Biochemist: The target is a macrophage migration inhibitory factor family protein from Marinomonas: MFRIRVRGLPFEDLEFLSERLIRKLASLTDLPASLFTLEYEKSIYLSVAGASSGFPYFEISWLNSSPQLKPKIATSIEELVRTAVEPQQEIVVVFHDIDEQNYFKNGKHV

The starting binder is this nanobody: QVQLVESGGGLVQVGGSLRLSCVVSGSISSIAGYGWYRQAPGKRREMVADIWSDGDTNYAGSVKGRFTISRDNAKKTSYLQMNNVKPEDTGVYYCRLLSGGSYWGQGTQVTVSS

This is the structural model for those sequences.
Amino acid sequence: MFRIRVRGLPFEDLEFLSERLIRKLASLTDLPASLFTLEYEKSIYLSVAGASSGFPYFEISWLNSSPQLKPKIATSIEELVRTAVEPQQEIVVVFHDIDEQNYFKNGKHV
Amino acid sequence: QVQLVESGGGLVQVGGSLRLSCVVSGSISSIAGYGWYRQAPGKRREMVADIWSDGDTNYAGSVKGRFTISRDNAKKTSYLQMNNVKPEDTGVYYCRLLSGGSYWGQGTQVTVSS
């Protein structure tokens, strides 16, 4: 299980990048592309001055993660997303490691 | 500063062919990818095809085998060859590109008549 949740990037930009993103990450992890889910989350960013544009924010939930691969995954995401955003735009990637003990599918422990 | 102009739209009969062009002008260094999208009245704009600088291409299932995307880097132009068109291909076709930012054209109308 490798779930990617994305905020702060327009849907059509994420859609345009999506297939290349999944293929790259599947290659880096040596996992089948079918294990990857990519989710778009519409969000509104607020600041002291009201609404703001926000920034691309990637949350990765990864069952039985390989910590040594995290830097390469993060830089690969940055490289792809950078094609769609200006050079100074911050791009954030966060990993949530999923312990087997905390993961149930259809009510059953995997 | 950066402008994308689509052309080649119009009326085409079912089963016919049409070639769309997207010409890019302005201050732009390199183009990572081109995309073609379409929007039918009352519907969300949907992806049709894309092409990347390494030649990688992707197609929506509804157009795969009928449409072909290409790019000419010297001319900063992308083409969408539409073959065996169907009534559901009717809509406004938009070009877009990624080059350290995301840019869109204003669209060109394609109408498929029986």

How does it sit?

Structural biologist: Mostly against two helical stretches of the target. Numbering each chain sequentially, the binder's Asp50, Trp52, Arg96 and Leu98 surround the target's Phe16. The binder's Arg45 and Arg96 form salt bridges with target Glu12 and Asp13, while its Asp54 and Asp56 pair with target Arg20. Its CDR3 backbone hydrogen-bonds to target Thr83 and Ala84. All structures here, and all verdicts on binding, are computed rather than measured.

Biochemist: The first candidate mutates the binder's tyrosine 34 to aspartate. Is it a better binder?

Structural biologist: Tyr34, in CDR1, only grazes the target's Phe16. The candidate is predicted to be a far poorer binder. Aspartate grazes Phe16 too, so contacts don't explain it; a charge here may unsettle the nanobody's own packing.

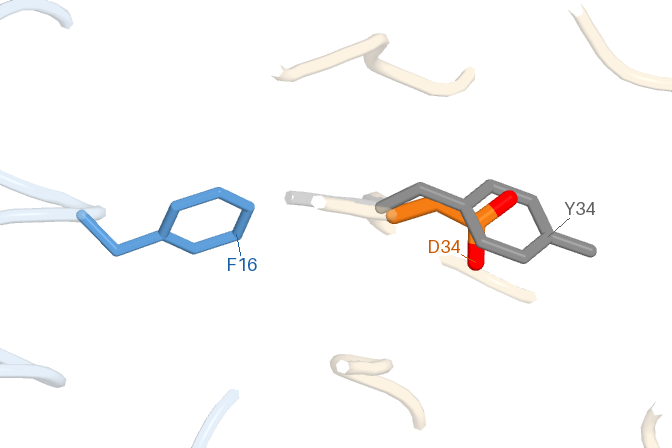
Tyrosine 34 to aspartate near Phe16, with the old side chain gray, the new one orange and target residues blue. In every panel, a dashed line is a polar contact in that particular model; the text follows the consensus of the predictions, so the two can differ.

Biochemist: Should tyrosine 34 to leucine count as a gain of binding?

Structural biologist: Starting from that same glancing contact, it loses binding in the prediction. Leucine still just brushes the target's Phe16, and binder Arg44 gains a salt bridge to target Glu15. The contacts leave this loss unexplained.

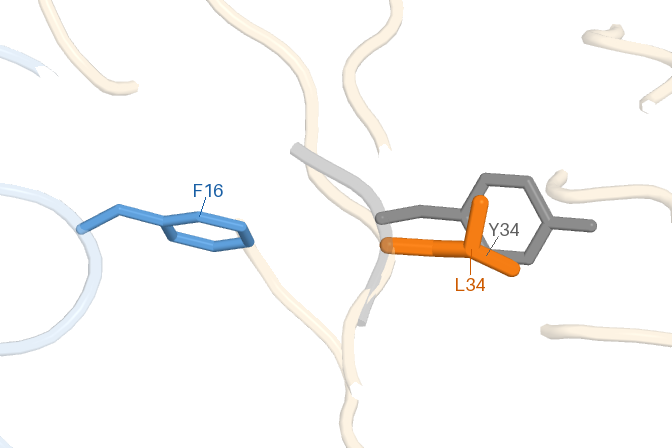
Tyrosine 34 to leucine, with the target's Phe16.

Biochemist: What does isoleucine 31 to asparagine do to complex formation?

Structural biologist: Ile31 has no stable contact with the target. Complex formation is predicted to be disfavoured. Asn31 and binder Trp52 now meet the target's Thr83, and binder Arg96 rests against target Glu12, but binder Ala32 leaves Thr83. Perhaps the polar replacement shifts CDR1 unhelpfully.

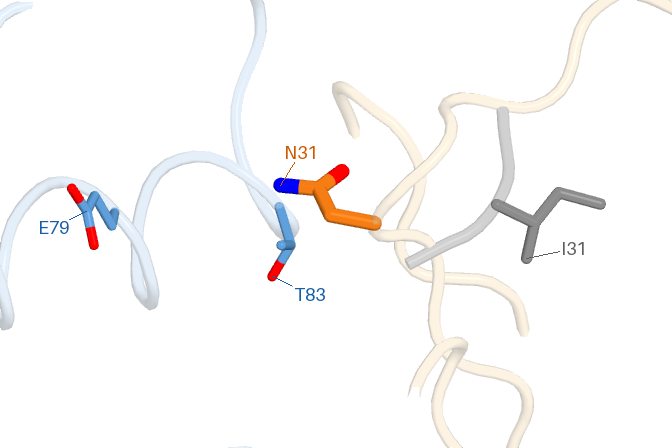
Isoleucine 31 to asparagine near target Glu79 and Thr83, with the old binder laid onto the new pose.

Biochemist: Does binding get worse or better with glycine 101 to proline?

Structural biologist: Gly101 makes a backbone hydrogen bond with the target's Thr83. Much worse, the prediction says. No reliable binding arrangement emerges. Proline's ring restricts the backbone and may force CDR3 out of shape.

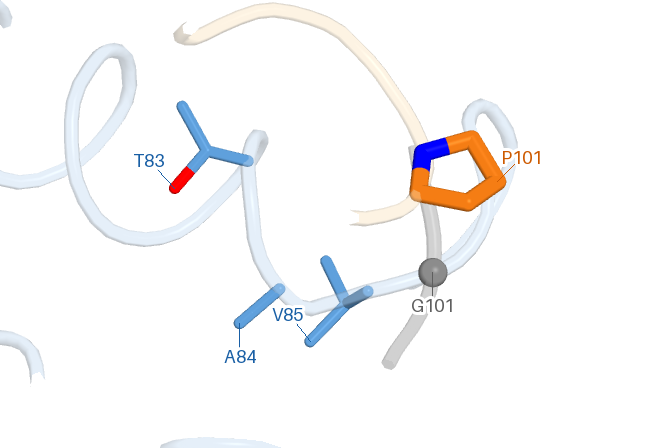
Glycine 101 to proline, with target Thr83, Ala84 and Val85.

Biochemist: Does glycine 33 to alanine make a better binder?

Structural biologist: Gly33 makes only faint contact with the target's Phe16. Yes, this is predicted to be the better binder, and it becomes the incumbent, the design to beat. Ala33 now nestles against Phe16, as does binder Tyr37. The added methyl probably fills a small gap beside the ring.

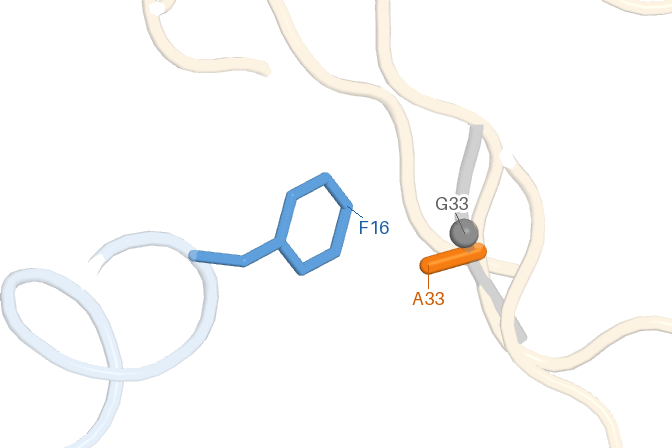
Glycine 33 to alanine, with the target's Phe16.

Biochemist: Do threonine 57 to alanine and serine 99 to asparagine together gain binding?

Structural biologist: Thr57 has no lasting target contact, and Ser99 bonds backbone to backbone with the target's Thr83. The predicted effect is neutral, so neither is kept. Ala57 stays clear and Asn99 retains the bond, which needs no particular side chain. Binder Ser102 loses its hydrogen bond to target Asp13.

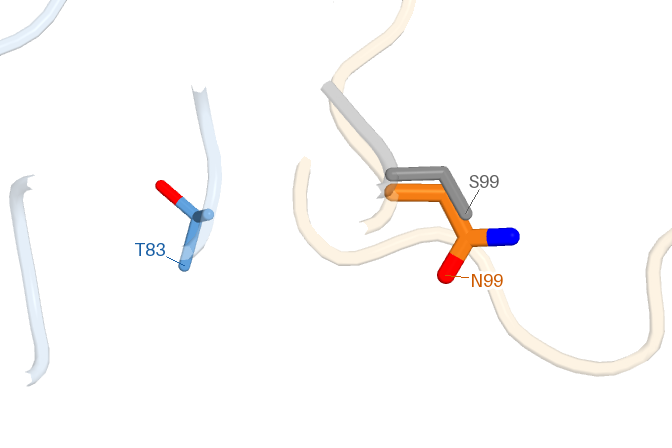
Serine 99 to asparagine, with the target's Thr83.

Biochemist: How does glycine 35 to phenylalanine affect complex formation?

Structural biologist: Gly35 lies just within reach of the target's Phe16. Complex formation is predicted to be strongly disfavoured. The binder cannot be placed with confidence, plausibly because the large ring crowds the space Phe16 needs.

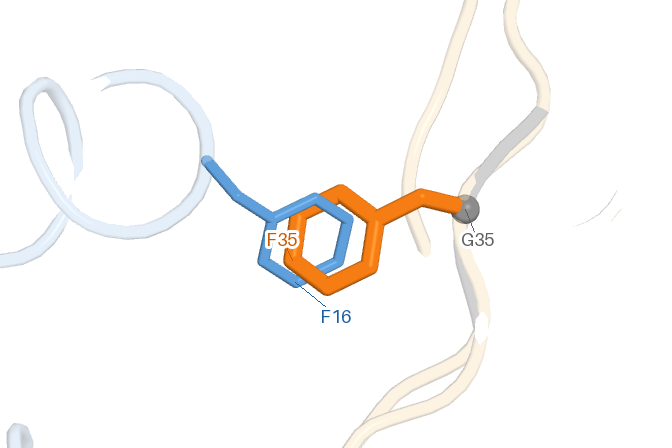
Glycine 35 to phenylalanine near target Phe16, with the variant laid onto the earlier design's pose.

Biochemist: Worse or better with tryptophan 52 to glycine?

Structural biologist: Trp52 lies against the target's Phe16, Leu17, Arg20 and Leu80. Far worse, going by the prediction. Glycine merely skims Arg20. Binder Asp50 and Asp56 make new bonds to that arginine while Asp54 loses its salt bridge. The reshuffle apparently cannot replace tryptophan's broad hydrophobic surface.

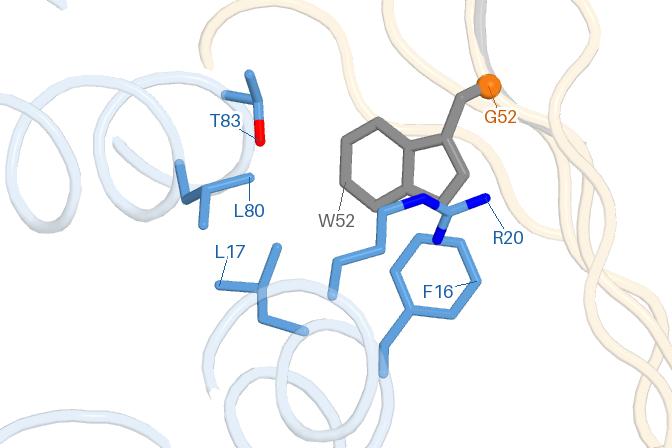
Tryptophan 52 to glycine, with target Phe16, Leu17, Arg20, Leu80 and Thr83.

Biochemist: Is the candidate with tyrosine 34 to phenylalanine better than the incumbent?

Structural biologist: Tyr34 is still marginal to the target's Phe16. The two are predicted to be on par, and tyrosine stays. Phenylalanine makes the same slight contact, so the hydroxyl appears dispensable.

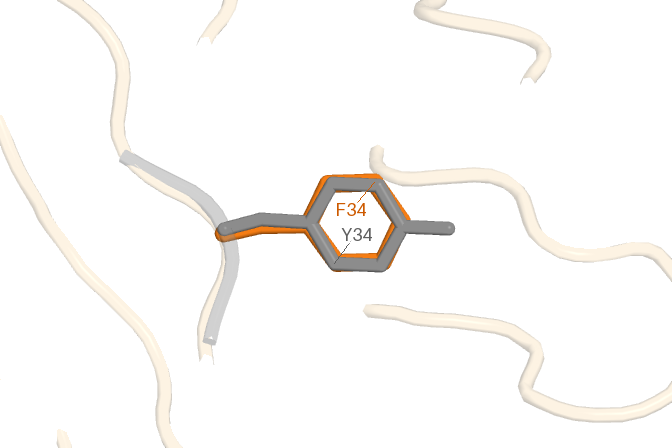
Tyrosine 34 to phenylalanine, with no target residue close enough to be drawn.

Biochemist: Would you call asparagine 58 to aspartate a gain of binding?

Structural biologist: Asn58 leans on the target's Glu19 and hydrogen-bonds to its Arg23. No, modelled binding is neutral, and the incumbent stands. Aspartate loses that bond and puts a like charge beside Glu19. This edge seems forgiving, perhaps because nearby arginines offset the repulsion.

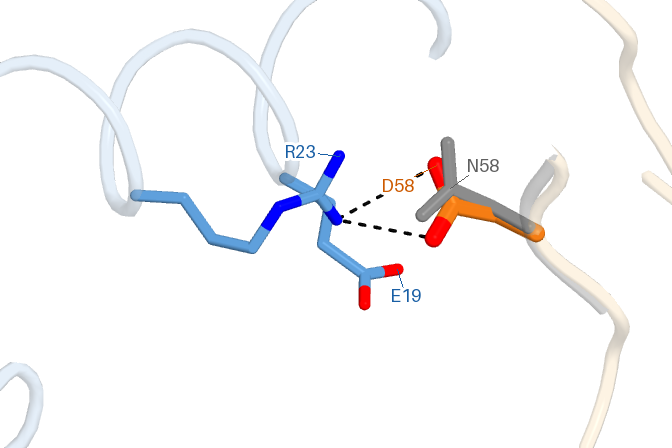
Asparagine 58 to aspartate, with target Glu19 and Arg23.

Biochemist: What is the outlook for the complex with arginine 96 to asparagine?

Structural biologist: Arg96 forms a salt bridge with the target's Asp13, hydrogen-bonds to its Glu12 backbone and flanks its Phe16. Complex formation is predicted to be heavily disfavoured, with no dependable pose. Short, neutral asparagine presumably lacks both the reach and the charge for this acidic patch.

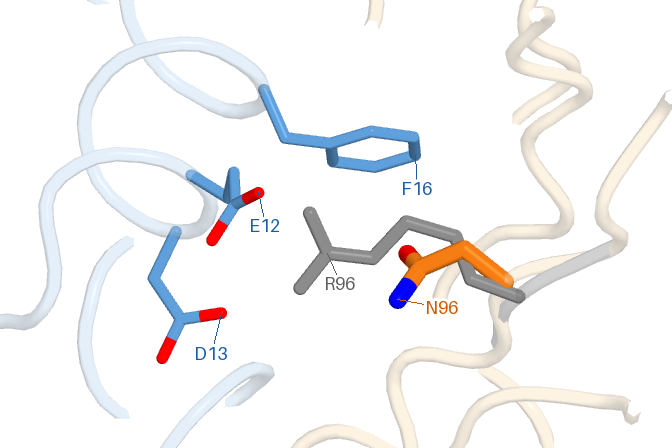
Arginine 96 to asparagine near target Glu12, Asp13 and Phe16, with the variant laid onto the earlier design's pose.

Biochemist: Which way does binding go with arginine 96 to lysine plus glycine 100 to tyrosine?

Structural biologist: Arg96 has the contacts just described, and Gly100 shares a backbone hydrogen bond with the target's Thr83. Better, by the prediction, and both mutations join the incumbent. Lys96 keeps the Asp13 salt bridge and Phe16 contact, though not the Glu12 bond. Tyr100 keeps the Thr83 bond, adds a backbone bond to target Glu86, and lies against target Arg82 and Pro87. Preserved charge and added surface could explain it, but neither mutation can be credited alone.

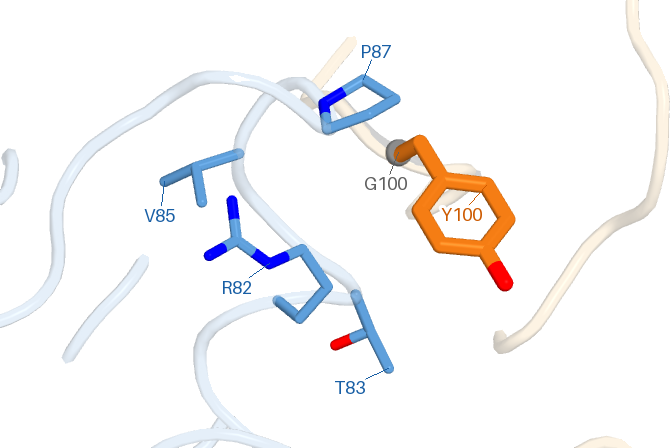
Glycine 100 to tyrosine, with target Arg82, Thr83, Val85 and Pro87.

Biochemist: Does aspartate 50 to asparagine give a better binder?

Structural biologist: Asp50 sits against the target's Phe16. Yes, it is predicted to bind better and becomes the incumbent. Asn50 keeps that contact and hydrogen-bonds to the Phe16 backbone. Binder Tyr37 also engages target Glu12, and the Met47 backbone bonds to target Glu15. A neutral amide is probably easier to bury beside an aromatic ring, and it can donate a hydrogen bond where aspartate cannot.

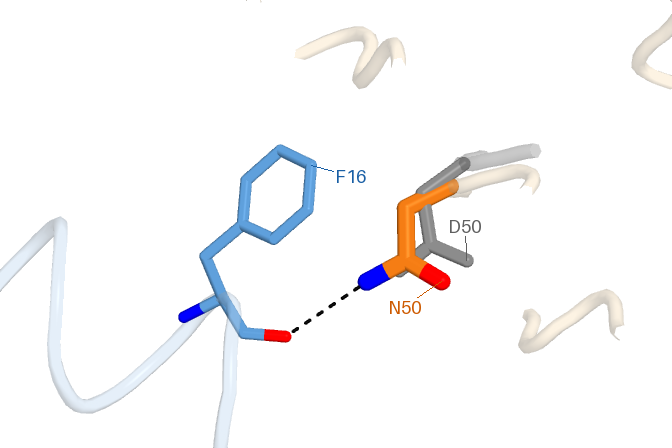
Aspartate 50 to asparagine, with the target's Phe16.

Biochemist: Does tyrosine 34 to isoleucine gain binding?

Structural biologist: Tyr34 still only brushes the target's Phe16. Binding is predicted to be neutral, so tyrosine remains. Isoleucine touches just as lightly, and a ring seems unnecessary. The contacts don't say why leucine fares worse, though that comparison uses an earlier incumbent.

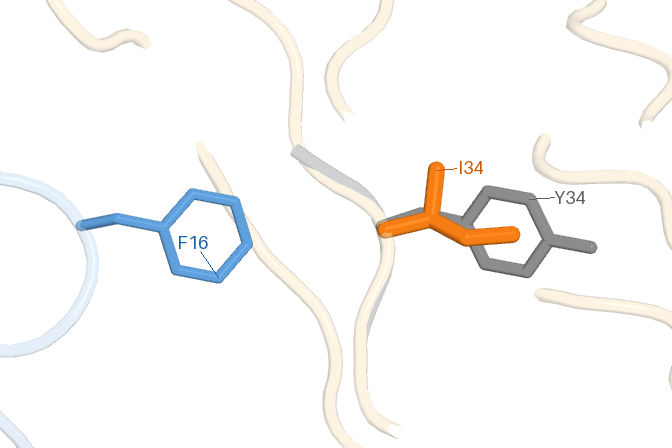
Tyrosine 34 to isoleucine, with the target's Phe16.

Biochemist: And complex formation with glycine 35 to phenylalanine, now on this incumbent?

Structural biologist: Gly35 remains at the fringe of the target's Phe16. Complex formation is again predicted to be strongly disfavoured, without a trustworthy pose. The intervening mutations apparently open no room for the ring.

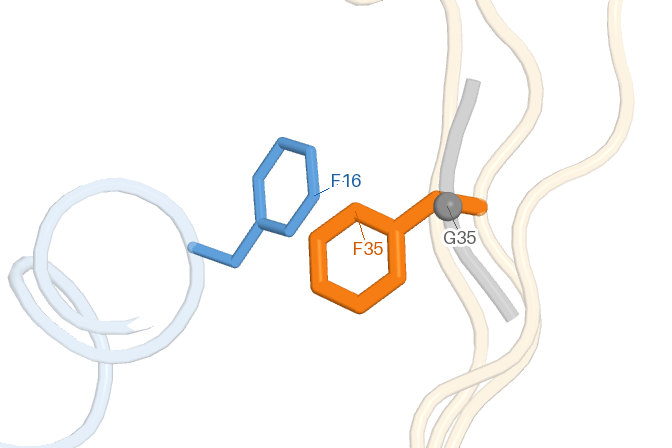
Glycine 35 to phenylalanine, with the target's Phe16.

Biochemist: Is binding worse or better with leucine 98 to valine?

Structural biologist: Leu98 fits against the target's Phe16, Thr83 and Ala84. Most likely neither, according to the prediction, so leucine stays. Valine reaches the same residues, and binder Met47 gains contact with Phe16. A slightly smaller hydrophobic side chain seems sufficient.

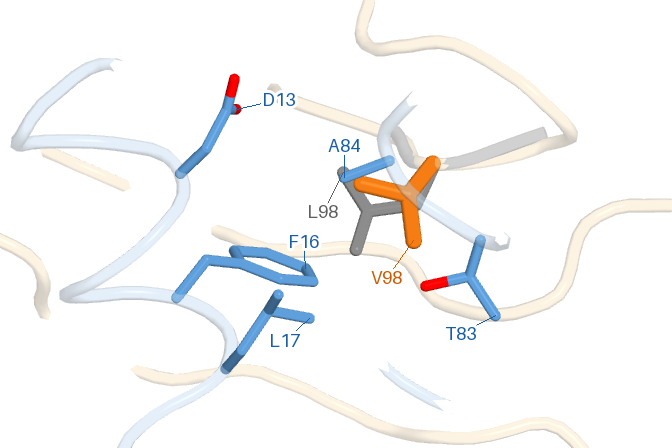
Leucine 98 to valine, with target Asp13, Phe16, Leu17, Thr83 and Ala84.

Biochemist: Do tyrosine 59 to isoleucine and glycine 101 to serine beat the incumbent?

Structural biologist: Tyr59 skims the target's Glu19, and Gly101 has its backbone bond to target Thr83. No, they are predicted to be on par, and neither is carried forward. Ile59 makes no persistent contact. Ser101 loses the bond and only grazes target Thr83, Ala84 and Val85, suggesting that bond is expendable.

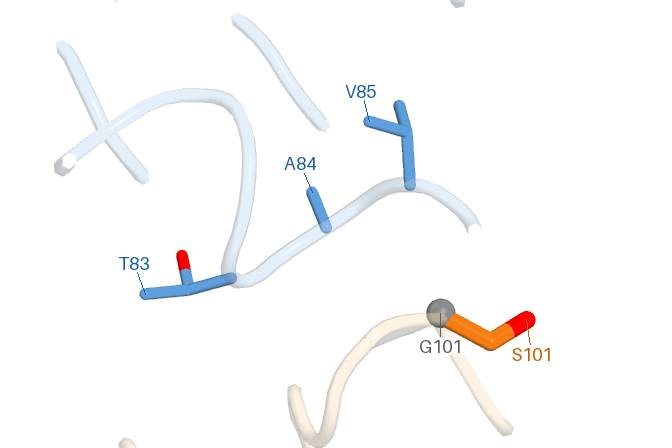
Glycine 101 to serine, with target Thr83, Ala84 and Val85.

Biochemist: Is glycine 35 to proline a gain-of-binding mutation?

Structural biologist: Gly35 has just its faint contact with the target's Phe16. No, predicted binding falls sharply. Proline presses against Phe16, but binder Tyr37 loses its hold on both Phe16 and target Glu12. As with phenylalanine, added bulk probably disturbs a close fit, and proline may also distort the strand.

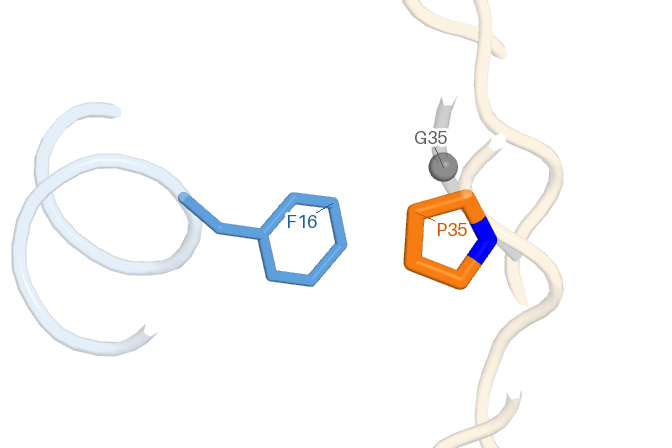
Glycine 35 to proline, with the target's Phe16.

Biochemist: What happens to complex formation with glycine 101 to methionine?

Structural biologist: Gly101 hydrogen-bonds through its backbone to the target's Thr83. The mutation is predicted to leave complex formation about the same, and glycine stays. Like serine, methionine gives up the bond and lightly touches target Thr83, Ala84 and Val85. Proline's penalty therefore probably reflects backbone constraint more than size or the missing bond.

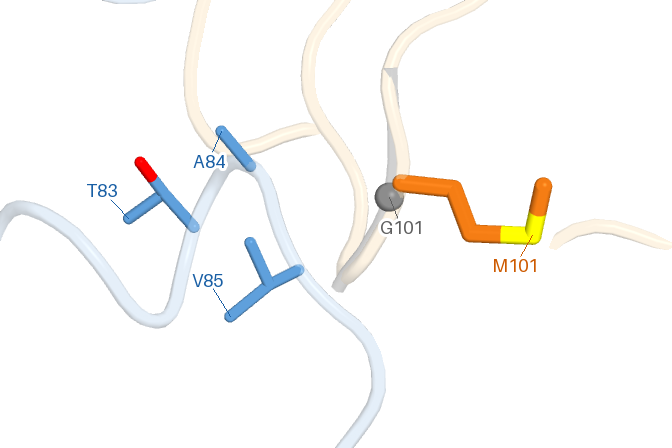
Glycine 101 to methionine, with target Thr83, Ala84 and Val85.

Biochemist: Which design comes out best overall?

Structural biologist: The one carrying glycine 33 to alanine, aspartate 50 to asparagine, arginine 96 to lysine and glycine 100 to tyrosine. Its interface is confidently modelled, and it is predicted to bind far better than the start. Its sequence is: QVQLVESGGGLVQVGGSLRLSCVVSGSISSIAAYGWYRQAPGKRREMVANIWSDGDTNYAGSVKGRFTISRDNAKKTSYLQMNNVKPEDTGVYYCKLLSYGSYWGQGTQVTVSS

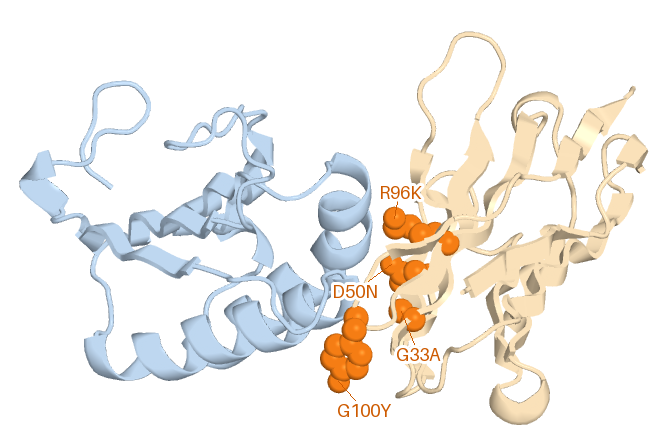
The whole final complex, with the target pale blue, the binder pale orange and side chains that differ from the start as orange spheres.

Biochemist: So what does this target want from a binder?

Structural biologist: The predictions favour a snug, largely uncharged pocket around the target's Phe16. On the binder, that means a small alanine at 33, glycine at 35, a neutral amide at 50, a broad tryptophan at 52 and leucine or valine at 98, with Tyr37 alongside.

Around that pocket, they favour a long, positive side chain at binder position 96 for the target's Asp13. The best design also pairs its Arg44 and Arg45 with target Glu15 and Glu12, and its Asp54 and Asp56 with the target's Arg20 and Arg23 patch, though those binder positions go unmutated. CDR3 runs its backbone along target Thr83, and tyrosine at 100, favoured together with lysine at 96, extends the interface to target Arg82 and Pro87.

The predictions argue against bulk at binder position 35, proline at 35 or 101, stripping away Trp52, asparagine at 31 or 96, and aspartate or leucine at 34.